The target was an oxidoreductase, of which the sequence shown may be a single domain.

Target sequence: MASTIYDAVGGLPALVRLAHAWHERSLSDPVVAHAFSHGYHPDHTRRLAAYWAEALGGPALYTASVTTESHVVRLHSGNGEHREMDERAVACFESALDDVGLDAEPDLREALVRYFTWATAYMATYHGSADEVPDGLTVPKWSWDGLVGGTDSRPGRPQPQ

Starting minibinder sequence: PPPETQLERELRRSREWVDRMRRNLEEAQRTGTNDPRVRQPTPEEIERFYREFAEVMRERYGN

All structures and binding changes were predicted computationally, and none was confirmed by measurement.

Arg39Asn was evaluated against the starting design, and its predicted effect on binding was neutral. In the loop between the binder's helices, Arg39 had only grazed target Gly58, Pro59 and Ala60. Asn39 formed a main-chain hydrogen bond with the backbone of target Ala60, while binder Trp17 lost contact with target Asp43. The starting design remained the incumbent.

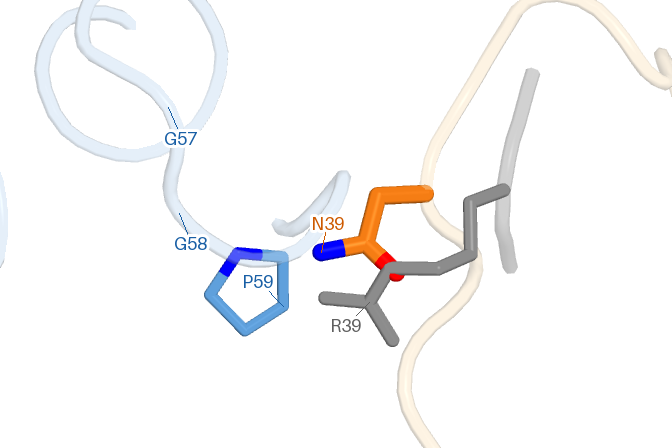
Arg39Asn near target Gly57, Gly58 and Pro59, with the old side chain in gray, the new one in orange and target residues in blue. Only one of the repeated predictions is pictured each time, with dashes for its possible hydrogen bonds; the discussion ignores those that don't recur across predictions.

Ser14Trp, in the first helix, probably impaired binding, according to the prediction. The serine had scarcely reached target Arg46, whereas the indole packed against it. However, binder Trp17 lost its packing on target Asp43 and Arg47, and binder Pro41 left target Ala60, suggesting that the added bulk disturbed existing contacts.

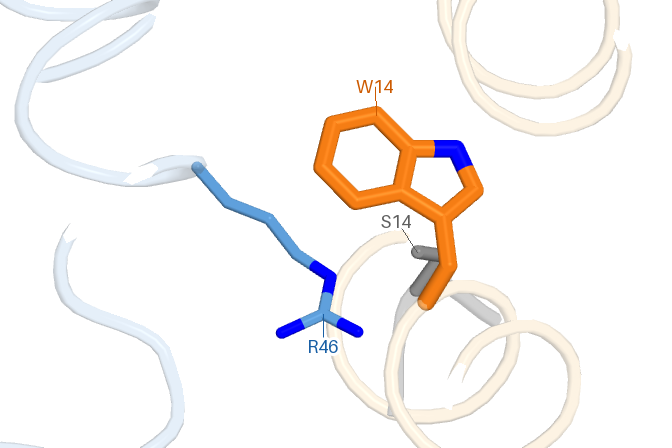
Ser14Trp beside target Arg46.

Pro41Lys merited attention because it was predicted to impair binding severely. The loop proline had rested against target Ala60, Leu61 and Ala64, but the lysine variant could not be placed reliably, leaving its contacts unknown. A flexible, charged side chain was presumably a poor substitute for a compact ring on this nonpolar patch.

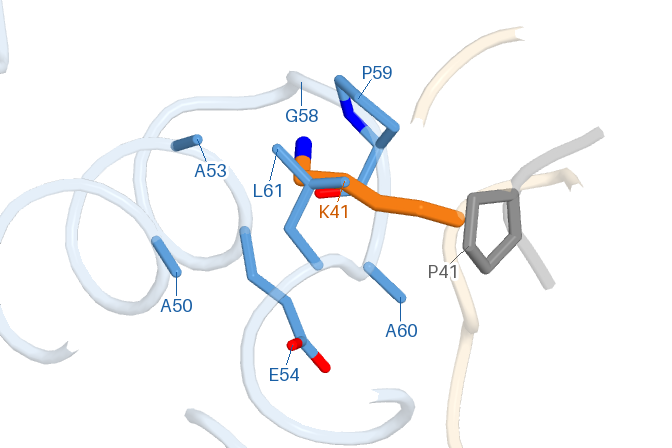
Pro41Lys laid onto the incumbent's pose, with target residues including Pro59, Ala60 and Leu61.

The modeled complex suggested that Met21Gln, in the first helix, greatly loosened binding relative to the incumbent. Methionine had packed against target Leu61, Ala64 and Ser65. Glutamine lost the Ala64 contact, although it hydrogen-bonded to Ser65 and the Leu61 backbone. Binder Trp17 also lost packing on target Asp43, Arg47 and Ser65. The new hydrogen bonds apparently did not repay the loss of hydrophobic contact.

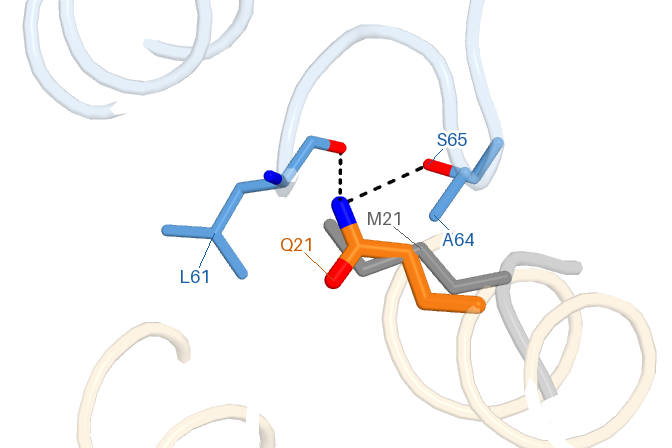
Met21Gln with target Leu61, Ala64 and Ser65.

Phe49Glu, in the second helix, was assessed next, and the computed effect was unfavorable. The phenyl ring had contacted target Leu12 and Leu61, whereas glutamate reached only Leu12. Among other shifts, binder Arg13 gained a salt bridge to target Asp43, but binder Glu10 also approached that negative charge. Placing a carboxylate against leucine likely carried a desolvation cost.

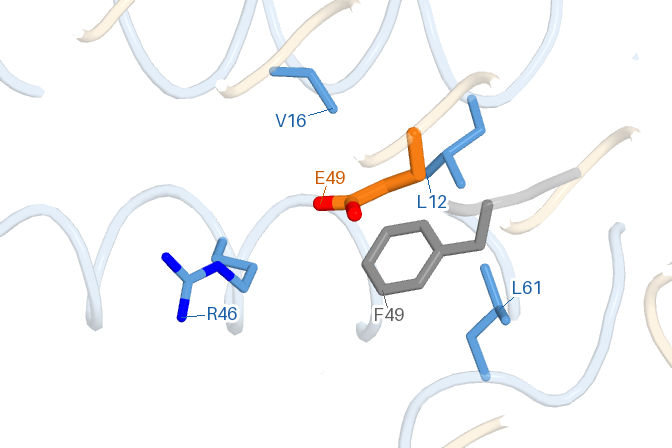
Phe49Glu with target Leu12, Val16, Arg46 and Leu61.

Gln40Tyr, in the loop, probably improved binding, as judged by the prediction. Glutamine had made no persistent target contact, and tyrosine only brushed target Ala60 and Thr63, while binder Glu52 gained packing on target Leu12. These small changes did not clearly explain the gain. The variant became the incumbent.

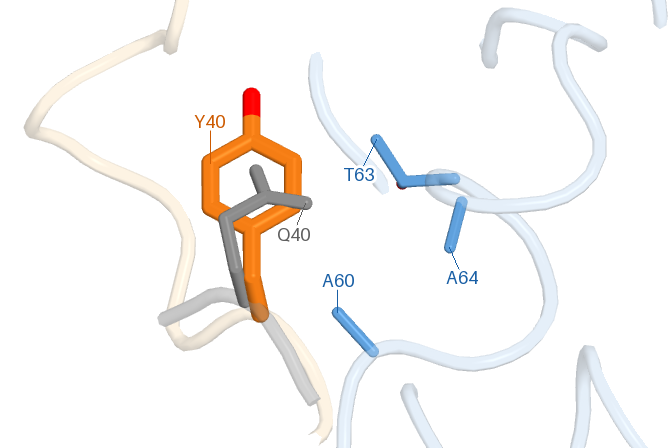
Gln40Tyr near target Ala60, Thr63 and Ala64.

Arg20Pro was of interest because it weakened predicted binding relative to the new incumbent. Binder Arg20 had formed a salt bridge with target Asp43, whereas proline made no lasting contact, and neighboring binder Met21 lost its packing on target Leu61. Besides removing the charge, proline may have distorted the first helix, since it lacks a backbone amide hydrogen.

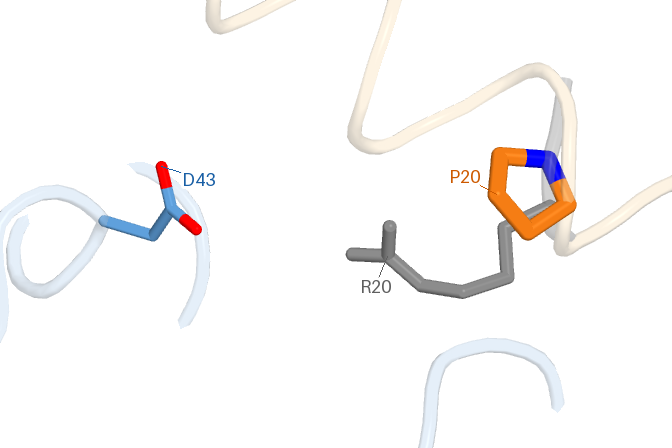
Arg20Pro beside target Asp43.

Modeling suggested that Phe49Tyr left binding essentially unchanged. Both rings packed against target Leu12 and Leu61, with tyrosine exchanging target Ala50 for Pro59. Binder Phe53 gained contact with target Leu12 as binder Glu52 lost it. The added hydroxyl appeared to be tolerated without benefit, and the incumbent was retained.

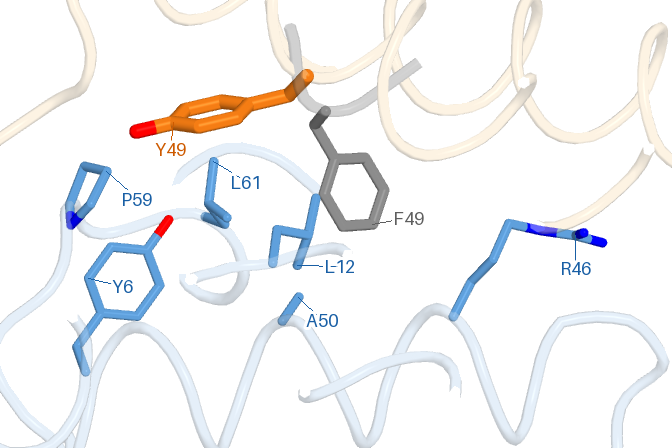
Phe49Tyr among target residues including Leu12, Ala50, Pro59 and Leu61.

Pro41Leu was evaluated, and the prediction was unfavorable. Of the proline's contacts with target Ala60, Leu61 and Ala64, leucine kept only Leu61. Binder Glu45 also lost target Pro59, although some contacts formed elsewhere. Together with the lysine result, this suggested that the loop depended on proline's shape or rigidity, which hydrophobicity alone could not replace.

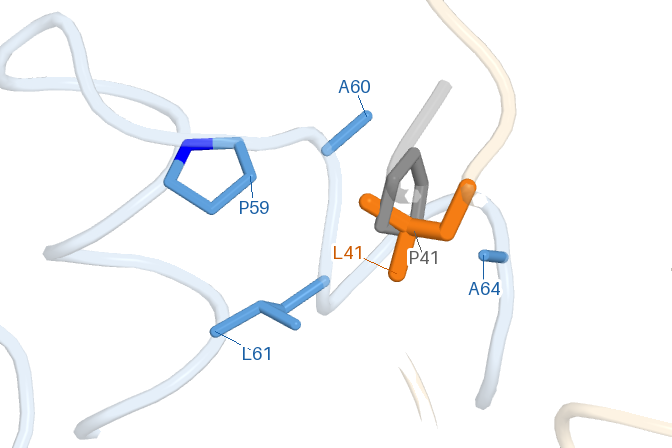
Pro41Leu with target Pro59, Ala60, Leu61 and Ala64.

Trp17Phe, in the first helix, was predicted to improve binding. In the incumbent, tryptophan had packed against target Asp43, Arg46, Ala50 and Ser65. Phenylalanine kept these contacts and added target Arg47, while binder Phe49 gained target Arg46 and Ala49, and binder Arg48 reached target Leu12. The smaller ring may have let both helices settle more closely. The mutation was carried forward with Gln40Tyr.

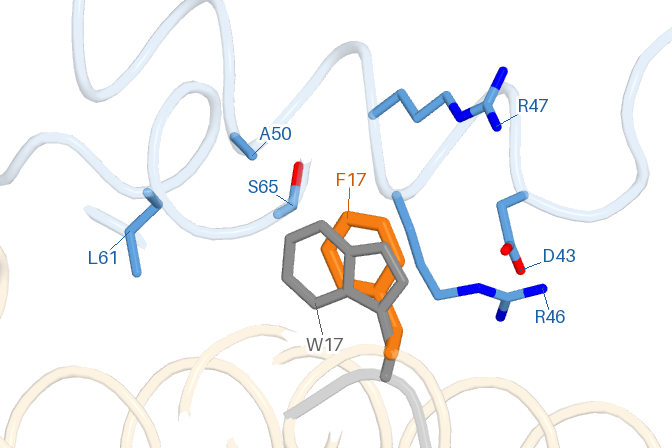
Trp17Phe with target Asp43, Arg46, Arg47, Ala50, Leu61 and Ser65.

Phe49Thr merited attention because it strengthened predicted binding. Phenylalanine had contacted target Leu12, Arg46, Ala49, Ala50 and Leu61, and threonine retained only Leu12. Other contacts were also lost, but binder Phe17, Phe53 and Glu55 gained packing on target Val66, Leu12 and Pro13, respectively. The local contacts did not explain the improvement; a small, uncharged residue may have permitted a better overall fit. This variant became the incumbent.

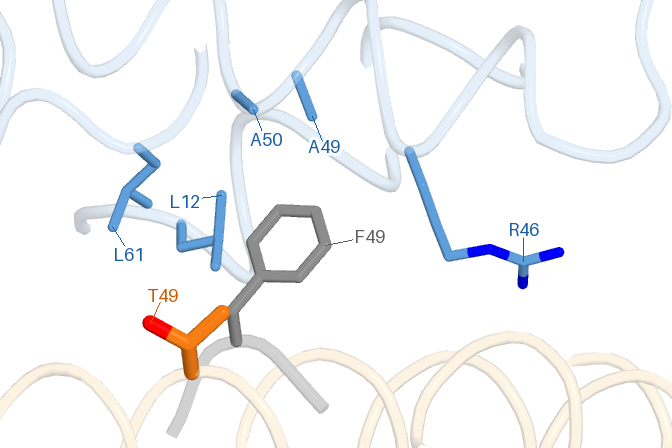
Phe49Thr with target Leu12, Arg46, Ala49, Ala50 and Leu61.

The modeled complex indicated that Arg13Gln, in the first helix, did not appreciably change binding. Arginine had packed on target Pro42 while lying near the like charge of target Arg46. Glutamine gave up that packing and hydrogen-bonded to Arg46 instead. The gain and loss may have canceled, and the mutation was not kept.

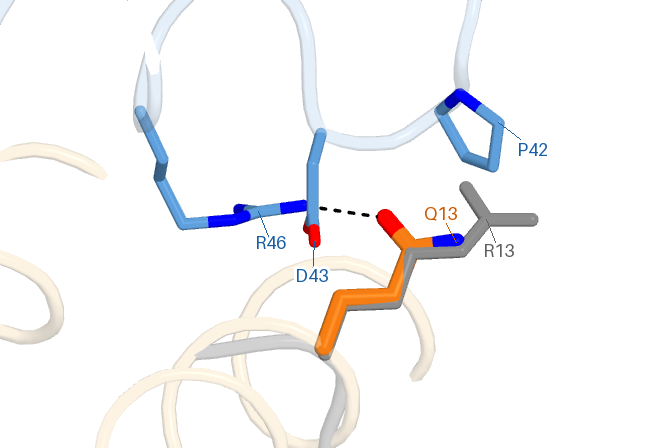
Arg13Gln near target Pro42, Asp43 and Arg46.

Gln6Arg was assessed, and the computed effect was neutral. Neither side chain made sustained contact with the target from this site early in the first helix, consistent with a position outside the interface. The incumbent was unchanged.

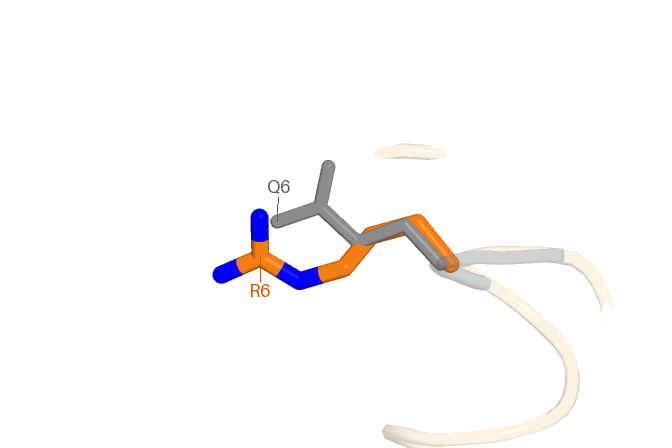
Gln6Arg, with no target residue close enough to be drawn.

Thr49Val probably made no difference to binding, according to the prediction. Valine preserved the contact with target Leu12 and added target Leu61, while binder Phe17 lost target Ala50. The two side chains are similar in size and branching, so the threonine hydroxyl seemed dispensable. Threonine stayed in the incumbent.

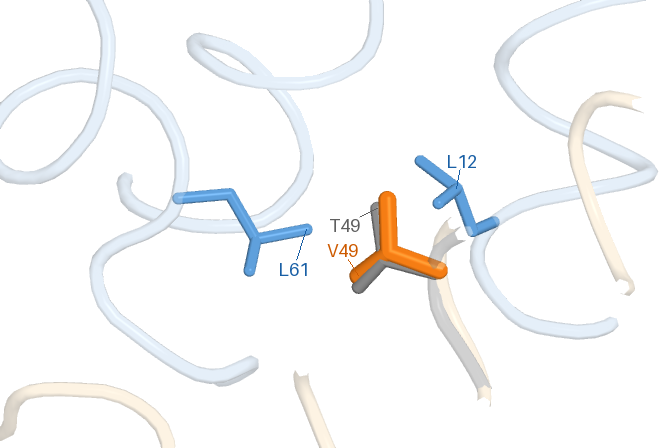
Thr49Val with target Leu12 and Leu61.

Ser14Trp, now made on the current incumbent, was of interest because it sharply weakened predicted binding. Here the serine had hydrogen-bonded to target Arg46. Tryptophan replaced that bond with packing on target Val16 and Arg46, while binder Glu52, Phe53 and Glu55 lost packing on target Leu12, Arg46 and Pro13, respectively. Crowding combined with the lost hydrogen bond could explain why the penalty exceeded that in the earlier trial.

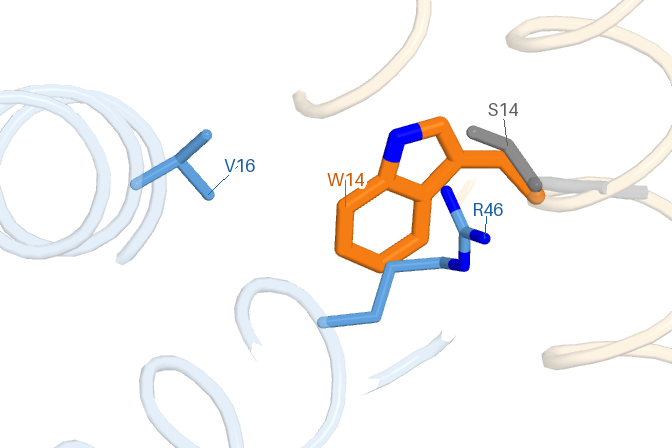
Ser14Trp with target Val16 and Arg46.

Modeling suggested that Glu55Tyr, in the second helix, neither tightened nor loosened binding appreciably. Glutamate had packed on target Pro13 and formed a salt bridge with target Arg17, whereas tyrosine made only glancing contact with that arginine. Binder Glu59 also paired with target Arg17, which may have made the loss tolerable. The mutation was not adopted.

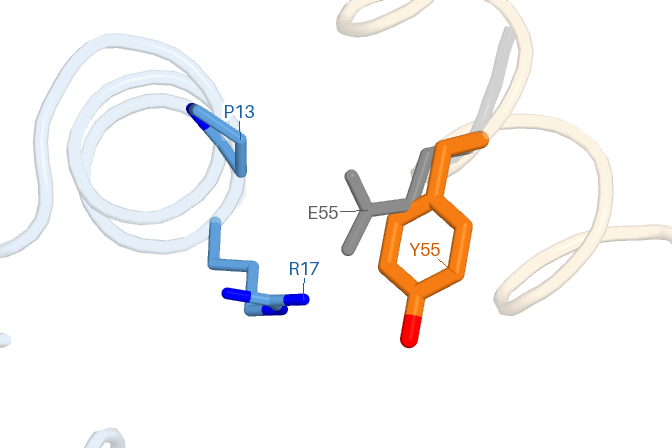
Glu55Tyr near target Pro13 and Arg17.

The best design overall was Trp17Phe/Gln40Tyr/Phe49Thr. It ranked far above the starting design in predicted binding, and its interface was modeled with confidence.

Final sequence: PPPETQLERELRRSREFVDRMRRNLEEAQRTGTNDPRVRYPTPEEIERTYREFAEVMRERYGN

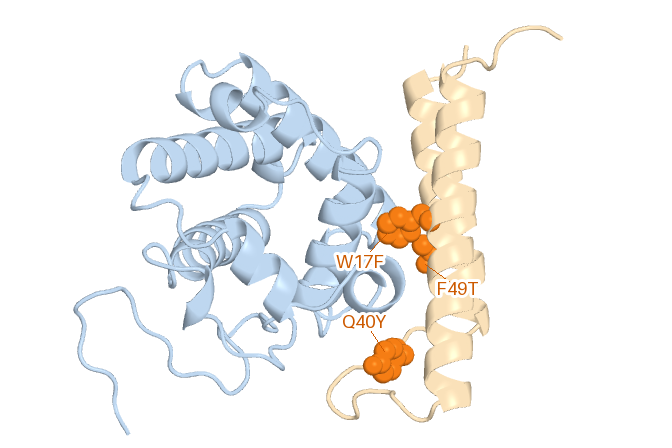
The final complex, with the target in pale blue, the binder in pale orange and side chains that differ from the start as orange spheres.

Taken together, the predictions favored a closely fitted nonpolar interface bordered by complementary charges. In the binder's first helix, they preferred phenylalanine to tryptophan at position 17, against target Arg46, Arg47, Ala50, Ser65 and Val66. They also favored hydrophobic Met21 against target Leu61 and Ala64, small Ser14 hydrogen-bonded to target Arg46, and Arg20 paired with target Asp43. In the binder's loop, they favored Pro41 against target Leu61 and Ala64 and, for less evident reasons, Tyr40. Once binder Phe17 was present, position 49 was best served by a small, uncharged residue beside target Leu12, with threonine and valine about equal.

Binder Phe53, Val56 and Met57 supplied further packing, and binder Glu10, Glu59 and Arg60 formed salt bridges with target Arg46, Arg17 and Glu24, respectively, although none of these positions was varied. The substitutions tried at binder positions 6, 13, 39 and 55 had little predicted effect. The predictions disfavored tryptophan at binder position 14, proline at 20, a polar amide at 21, lysine or leucine at 41, and a negative charge at 49.